# Fitting a nanobody to a response regulatory domain

The surface this nanobody covers is made of helices, a short strand and adjoining loops, and it mixes hydrophobic side chains with charged ones. It belongs to a response regulatory domain-containing protein from an Acidobacteriota bacterium.

Target: MTETIAILVLDQDDPLTAKRVTEAIDEYQSVVIPCSSPEAILSTIQHKTVDVVILNLQQPFEKAFRLLSAIKATATQAEVIFVSRFDDETLWIWMEAIQRGAYEFLPKPLDLRELKRILIEVTEHHHPLKLRKLPPAPETSRRPPPGGGQSSFSQFRRF

Starting nanobody: QVQLQESGGGLVQAGGSLRLSCAASGSISGIKLTGWYRQAPGKQRELLASILNTGRRRYADSVKDRFTISRDNAKNTVYLQINSLKPEDTAVYYCNSLVEESGSSLQQYWGQGTQVTVSS

Folding the sequences together gives this model.
């Protein structure tokens, strides 16, 4: 009953990130919570089980990595996904983020198919029962075919 | 689509050396950065070294005196030379490439890993 995918989003550079995350996972029971600060992230994970935290990776990068460390220390089952603009300098930081315990990173502009794939992959790894699809929303005049399915693992697991 | 294949691991005595290879195949023109990681049982994965498509290299402080990353563009292969091996270097070693695909999408690809075991 309470099999809800809980996702926090902190992206002060792009107000649409939380909307894109919501669109990517809208076939599943989910709650996407936009947060305005690192403190809001940390307060929320103290009181709510969170599956994914999506963070915009921007300078100063050390502040982002301190937040990552704090999340992993507080909510060991929550996975962190960084998003950032593509830049040659950010390539080094993306590999460093993986070493520091980030699950993945995605370049902006966010590709909804990749975002969905990664969110399903994380959820399947940790909480596969949350991947039950919602019934299609009632329609006023149209019948969209529901798509989708379970994404399979295609890359290494993080152990 | 990029496939990465590691090789060169094995059993080696302390003080020895190995050269690990990460051969890339598939749509390799989009590769921007390749790195080597390792992970020992019960430990977090550790980034060791990375090399940009332009050739610039970076190393973790813990290994910079003993490890060297290099690239052979003709073979599309990235190497990690690991010298003065210690039992603490025992781990599965992985390569990872960051690849720009169409639409400015950036994708990670991992190899399967190669075991390095260092005996005393």
């Amino acid at each position: 009953m309470t099999e809800t995918i809980a996702i926090l989003v902190l992206d002060q550079d792009d107000p649409l990130t939380a909307k894109r995350v919501t669109e990517a996972i809208d076939e599943y029971q989910s709650v996407v919570i936009p947060c305005s600060s690192p403190e809001a992230i940390l307060s929320t994970i103290q009181h709510k089980t969170v599956d994914v935290v999506i963070l915009n990776l921007q300078q100063p990068f050390e502040k982002a990595f301190r937040l990552l460390s704090a999340i992993k220390a507080t909510a060991t089952q929550a996975e962190v996904i960084f998003v950032s603009r593509f830049d040659d300098e950010t390539l080094w930081i993306w590999m460093e983020a993986i070493q520091r315990g980030a699950y993945e990173f995605l370049p902006k502009p966010l590709d909804l198919r990749e975002l969905k794939r990664i969110l399903i992959e994380v959820t399947e790894h940790h909480h596969p029962l949350k991947l039950r699809k919602l019934p299609p929303a009632p329609e006023t005049s149209r019948r969209p075919p529901p798509g989708g399915g379970q994404s399979s693992f295609s890359q290494f697991r993080r152990f | 689509q990029v496939q990465l294949q590691e090789s060169g691991g094995g059993l080696v005595q302390a003080g020895g050396s190995l050269r690990l290879s990460c051969a890339a195949s598939g749509s390799i023109s989009g590769i921007k950065l390749t790195g080597w990681y390792r992970q020992a049982p019960g430990k977090q994965r550790e980034l060791l070294a990375s090399i940009l498509n332009t050739g610039r290299r970076r190393y973790a402080d813990s290994v910079k005196d003993r490890f060297t990353i290099s690239r052979d563009n003709a073979k599309n292969t990235v190497y990690l030379q690991i010298n003065s091996l210690k039992p603490e270097d025992t781990a599965v070693y992985y390569c990872n490439s960051l690849v720009e695909e169409s639409g400015s999408s950036l994708q990670q690809y991992w190899g399967q890993g190669t075991q390095v075991t260092v005996s005393s």

All structures and outcomes here come from computation rather than experiment. Residues are numbered sequentially along each chain, not by an antibody scheme, and CDR1 to CDR3 are the binder's variable loops. Each design is built on and compared with the parent sequence, the best one so far.

## 1. G35M+R56M

Methionine replaces the binder's Gly35 in CDR1 and Arg56 in CDR2. The starting nanobody has no reliable bound structure, so its contacts are unknown. The variant is predicted to perform on par with the parent sequence and is not kept. Its placement is also uncertain.

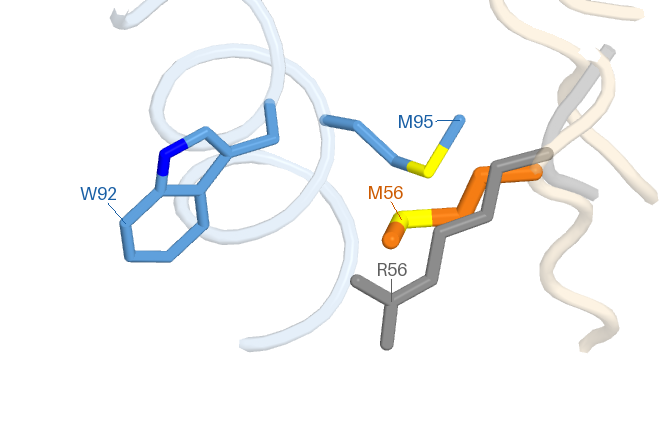
R56M near target Trp92 and Met95, with the old binder laid onto the new pose (old side chain gray, new one orange, target residues blue). These views use one predicted model apiece and draw its polar contacts as dashes; a bond that most other predictions lack is treated as absent in the text.

## 2. T34N

The binder's Thr34, in CDR1, becomes asparagine, which is also polar but lacks threonine's branch next to the backbone. In modelled binding, the variant underperforms the parent sequence and is dropped. There are no trustworthy contacts to explain why.

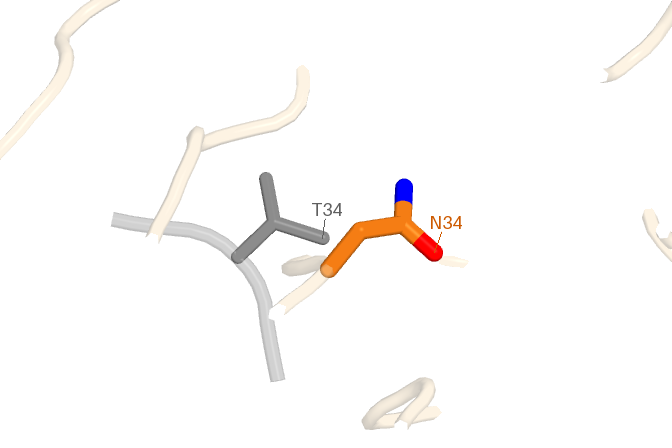
T34N, with no target residue close enough to draw.

## 3. L98H

In CDR3, the binder's hydrophobic Leu98 becomes the more polar histidine. The calculation suggests poorer binding, so leucine stays. Polarity may be unwelcome here, though no dependable pose supports that inference.

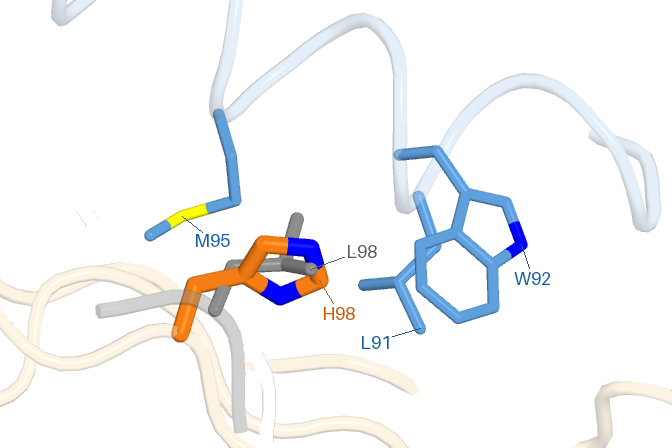
L98H near target Leu91, Trp92 and Met95, with the old binder laid onto the new pose.

## 4. L33I+L52K+L98A

One binder leucine changes in each CDR: Leu33 to isoleucine, Leu52 to lysine and Leu98 to alanine. Together they lower predicted affinity and are discarded. The pose remains unresolved, and the loss cannot be assigned to any one substitution.

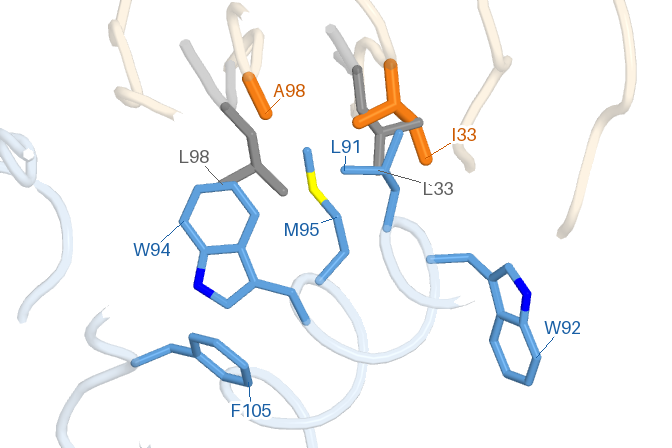
L33I+L98A near target Leu91, Trp92, Trp94, Met95 and Phe105.

## 5. T34M

The binder's Thr34 now becomes the longer, nonpolar methionine. This design is predicted to perform worse than the parent sequence, again without a settled pose, so threonine stays. Since polar and nonpolar replacements both lose ground, its shape may help support CDR1.

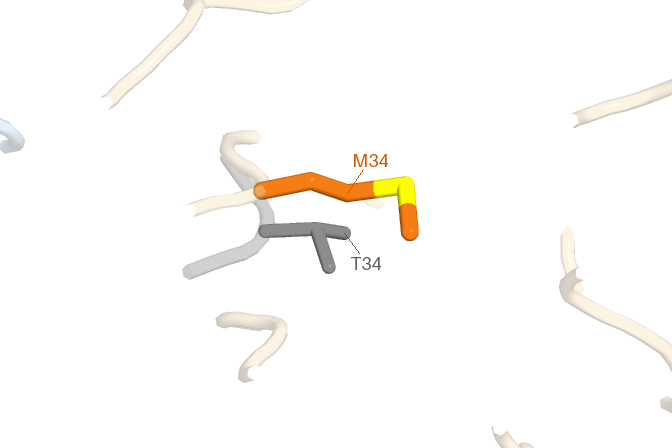
T34M, with no target residue near enough to show.

## 6. R56F

The binder's Arg56 trades its positive charge for a phenylalanine ring. Computed binding falls short of the parent sequence, and arginine is retained. The complex is too uncertain to supply a reason.

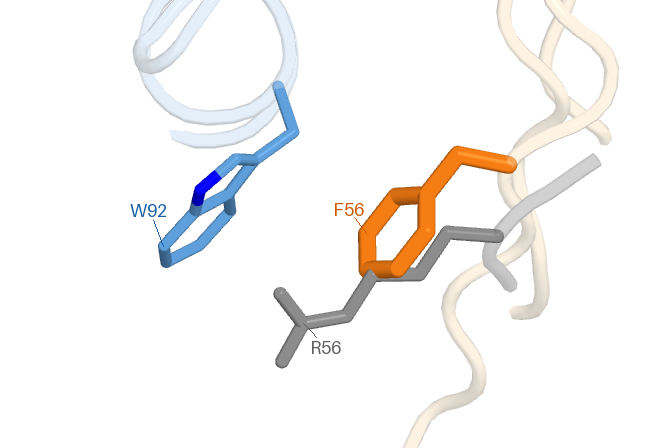
R56F near target Trp92.

## 7. S104Y+L106I+Q107R

In the binder's CDR3, Ser104 becomes tyrosine, Leu106 isoleucine and Gln107 arginine. Modelling suggests better binding, and this design becomes the parent sequence.

A credible pose now appears. Binder Ile106 rests against target Phe86, Trp94 and Pro107, while binder Tyr104 only grazes target Pro107 and Asp111. Binder Arg107 forms a salt bridge, a pairing of opposite charges, with target Glu114, although it also lies against the like-charged target Arg117. The hydrophobic packing and salt bridge plausibly anchor the loop, but no substitution is isolated.

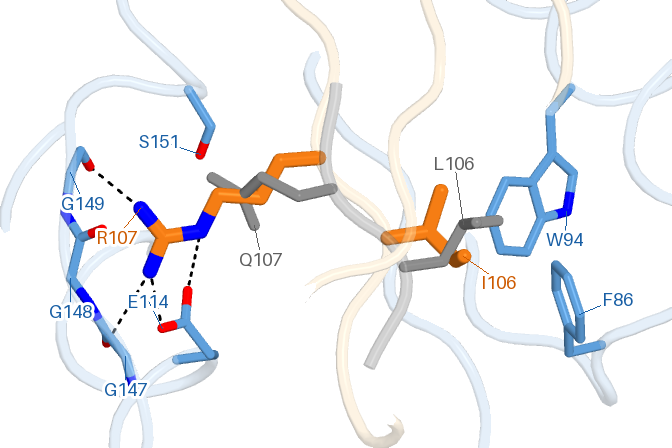
L106I+Q107R with nearby target residues, including Phe86, Trp94 and Glu114.

## 8. R58D

Binder Arg58, in CDR2, makes a salt bridge with target Glu89 and lies against target Trp92. Replacing it with aspartate sharply lowers predicted affinity, so the parent sequence stands. The binder can no longer be placed reliably. A short, negative side chain would probably repel the glutamate and give up the packing against the tryptophan.

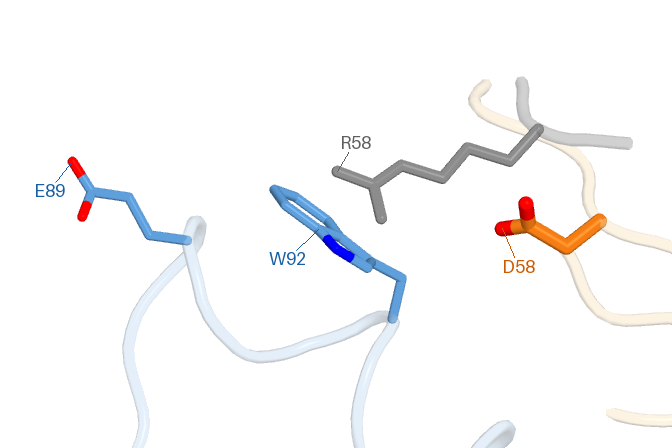
R58D near target Glu89 and Trp92.

## 9. L33I+S105G

Binder Leu33, which contacts target Leu91, Trp92 and Met95, becomes isoleucine. Binder Ser105, in CDR3 against target Glu114, becomes glycine. The variant is predicted to perform better and becomes the parent sequence.

Binder Ile33 keeps the same partners, and binder Gly105 just brushes target Pro107. The pose shifts, bringing binder Leu52 onto target Leu91 and binder Tyr94 onto target Phe159. Altered branching or a more flexible CDR3 may let the nanobody settle better, but the two effects cannot be separated.

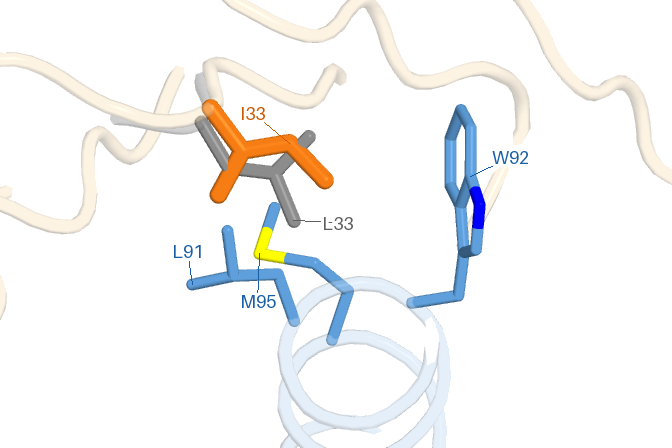
L33I near target Leu91, Trp92 and Met95.

## 10. I33V+I51Y+I106H

Three binder isoleucines change. Ile33, against target Leu91, Trp92 and Met95, shrinks to valine. Ile51, in CDR2 with no consistent target contact, becomes tyrosine. Ile106, against target Phe86, Trp94 and Pro107, becomes histidine.

In predicted binding, the variant falls far behind the parent sequence and is dropped. No clear pose survives. Two hydrophobic contacts may be weakened, or the tyrosine may disturb the nanobody's own structure.

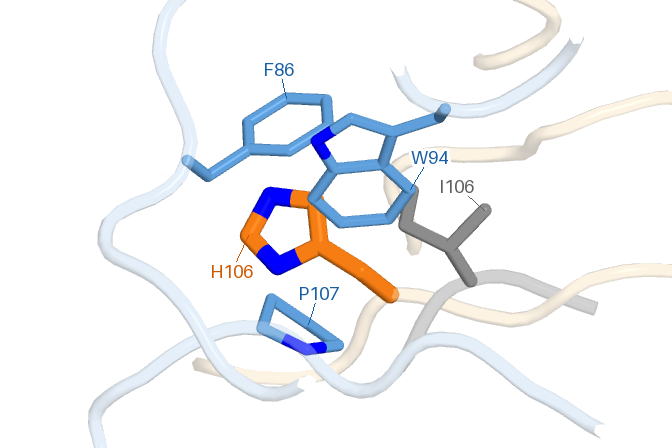
I106H near target Phe86, Trp94 and Pro107.

## 11. S50L

The binder's small Ser50, in CDR2 against target Trp92, becomes leucine. The calculation suggests much poorer binding, so serine stays. The pose becomes uncertain. Leucine often suits a tryptophan neighbour, but here there may be no room for it.

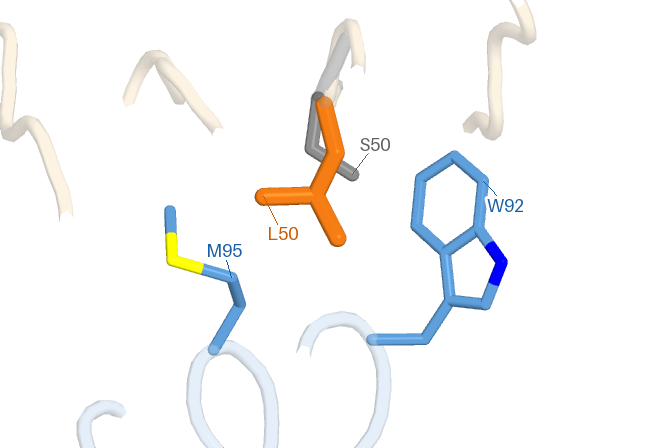
S50L near target Trp92 and Met95, with the variant laid onto the earlier pose.

## 12. I106F

Phenylalanine replaces binder Ile106, which meets target Phe86, Trp94 and Pro107. Predicted affinity stays about at baseline, and the parent sequence is unchanged.

The ring reaches the same partners, but binder Lys32 loses contact with target Phe86, and binder Leu98 with target Leu91. Binder Arg45 also loses its hydrogen bond to the backbone of target Ile98. The patch seems to accept a larger hydrophobic group, with any gain perhaps offset by these losses.

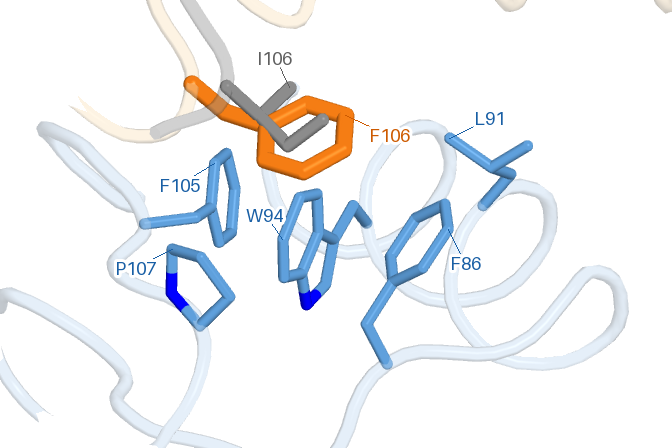
I106F near target Phe86, Leu91, Trp94, Phe105 and Pro107.

## 13. S50D

Binder Ser50, beside target Trp92, becomes aspartate. This design is predicted to perform far worse than the parent sequence and is set aside. It has no dependable pose. Charge may contribute, but uncharged leucine also fares badly, so size is the simpler shared explanation.

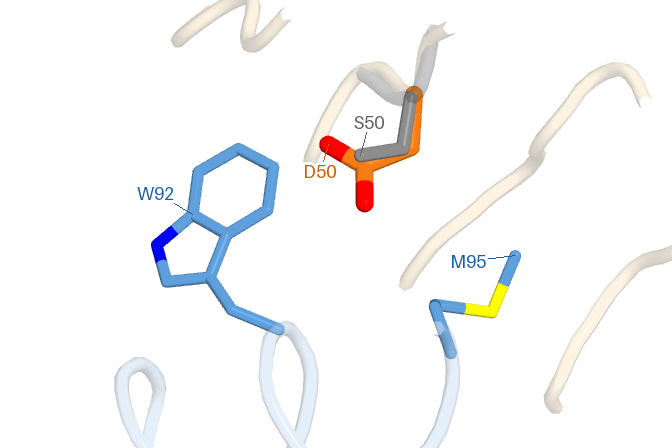
S50D near target Trp92 and Met95, with the variant laid onto the earlier pose.

## 14. S50W+L52M

Tryptophan replaces binder Ser50 next to target Trp92, and methionine replaces binder Leu52, which touches target Asp88, Leu91 and Trp92. Modelled binding trails the parent sequence by a wide margin, and neither substitution is kept. Placement is again unreliable. Crowding at position 50 would fit the earlier results, although the methionine may share responsibility.

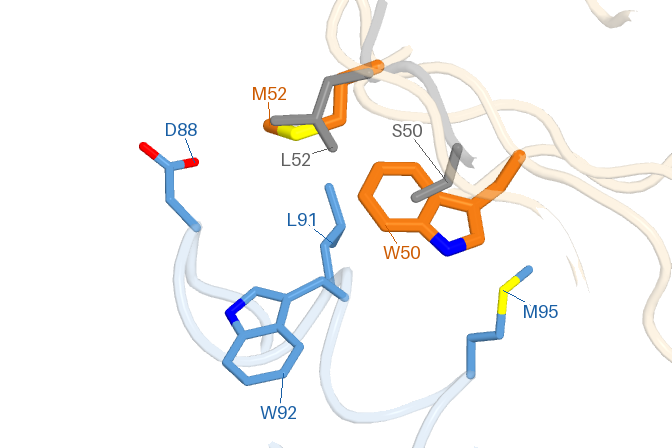
S50W+L52M near target Asp88, Leu91, Trp92 and Met95.

## 15. L98F

Binder Leu98, which sits against target Leu91, Trp94 and Met95, becomes phenylalanine. Modelling suggests much better binding, making this the new parent sequence.

On the target, the ring keeps Trp94 and Met95, leaves Leu91 and reaches Ile98 and Phe105. The pose shifts too: binder Arg56 gains a salt bridge with target Glu89, and binder Gln108 a hydrogen bond to the backbone of target Tyr103. A large nonpolar ring probably fills this hydrophobic patch better. That reading fits the earlier losses with polar histidine and, less directly, with the design containing alanine.

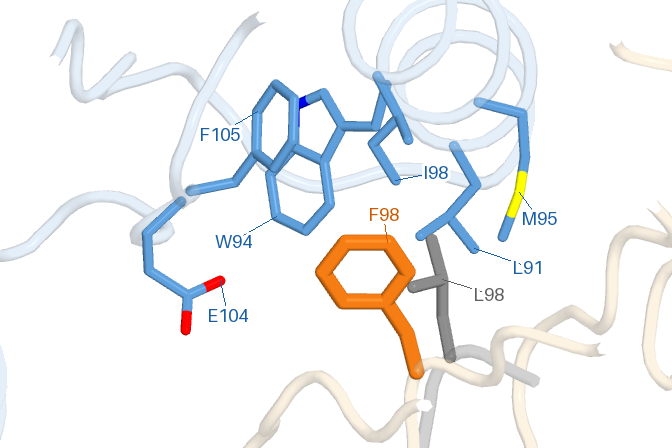
L98F near target Leu91, Trp94, Met95, Ile98, Glu104 and Phe105.

## 16. R107Y

Tyrosine replaces binder Arg107, which pairs with target Glu114 while lying close to the positive target Arg117. This greatly lowers predicted affinity, so arginine stays.

The tyrosine hydrogen-bonds to target Asp111 and touches target Glu114, but cannot form a salt bridge. As the pose shifts, binder Phe98 loses target Ile98, binder Ile106 loses target Pro107, and the backbone of binder Gly103 loses its hydrogen bond to target Arg113. The salt bridge appears to help position CDR3, outweighing the nearby repulsion.

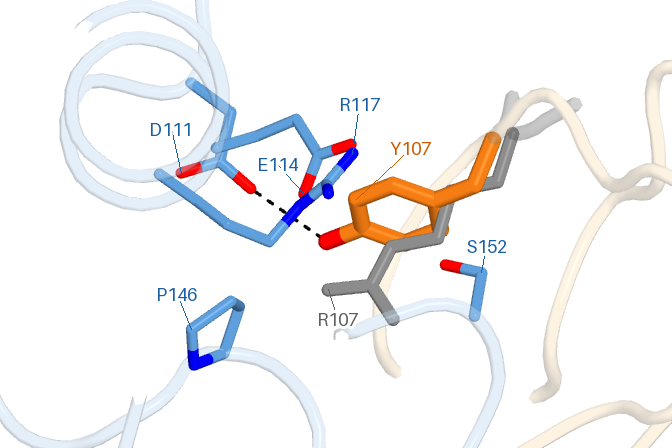
R107Y with nearby target residues, including Asp111, Glu114 and Arg117.

## 17. R56Y+N96I+Q108A

Binder Arg56, paired with target Glu89 and resting on target Trp92, becomes tyrosine. In CDR3, binder Asn96, which lightly contacts target Met95 and Ile98, becomes isoleucine. Binder Gln108, hydrogen-bonded to target Glu104 and the target Tyr103 backbone, becomes alanine. The variant is predicted to perform far worse than the parent sequence and is discarded.

Binder Tyr56 has no stable partner, binder Ile96 meets target Leu91, Trp94 and Phe156, and binder Ala108 touches target Phe153. In the shifted pose, binder Arg45 gains a backbone hydrogen bond to target Gln99, and binder Leu47 reaches target Trp92. However, binder Ile33 leaves that tryptophan, and binder Tyr37 loses both its hydrogen bond to the target Met95 backbone and its contact with target Ile98. The new contacts apparently cannot repay the lost ones, though no single substitution can be blamed.

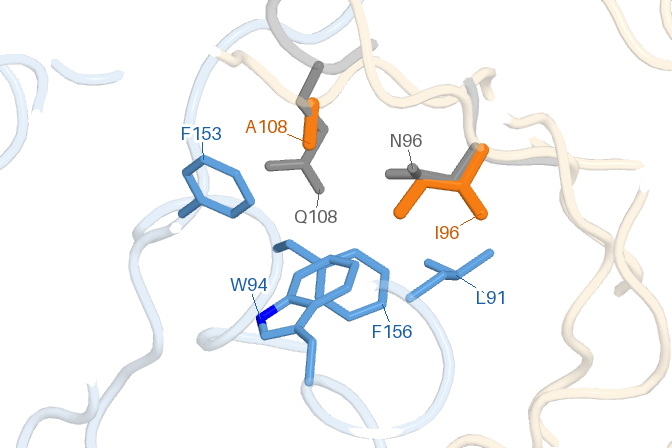
N96I+Q108A near target Leu91, Trp94, Phe153 and Phe156, with the old binder laid onto the new pose.

## What this target wants from a binder

The best overall is design 15, carrying L33I+L98F+S104Y+S105G+L106I+Q107R. It is predicted to bind far better than the starting nanobody, with a confidently modelled interface.

Final sequence: QVQLQESGGGLVQAGGSLRLSCAASGSISGIKITGWYRQAPGKQRELLASILNTGRRRYADSVKDRFTISRDNAKNTVYLQINSLKPEDTAVYYCNSFVEESGYGIRQYWGQGTQVTVSS

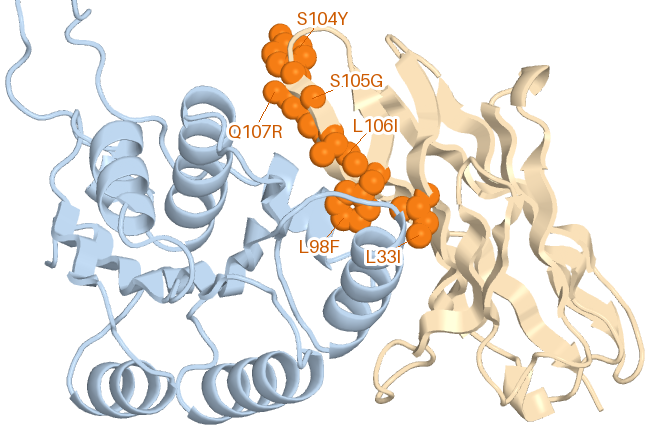
The final complex, with the target pale blue, the binder pale orange and side chains that differ from the start as orange spheres.

The predictions favor a hydrophobic center. Binder position 98 suits a nonpolar aromatic ring against target Trp94, Met95, Ile98 and Phe105. Binder Ile33 and Leu52 cover target Leu91 and Trp92, while isoleucine or phenylalanine at binder position 106 covers target Phe86, Trp94 and Pro107. The binder's framework residues Tyr37, Arg45, Leu47 and Trp110, never varied here, add contacts around target Met95, Ile98 and Gln99.

Around that center, the models favor matched polar partners: binder Arg56 and Arg58 for target Glu89, binder Arg107 for target Glu114, and binder Gln108 for target Glu104 and the target Tyr103 backbone. Among these, the evidence is most direct for Arg58 and Arg107.

On the binder, the predictions argue against reversing the charge at 58, removing it at 107, putting histidine at 98 or replacing Thr34. They also favor keeping position 50 small, since every design with a larger side chain there, beside target Trp92, is predicted to bind far worse.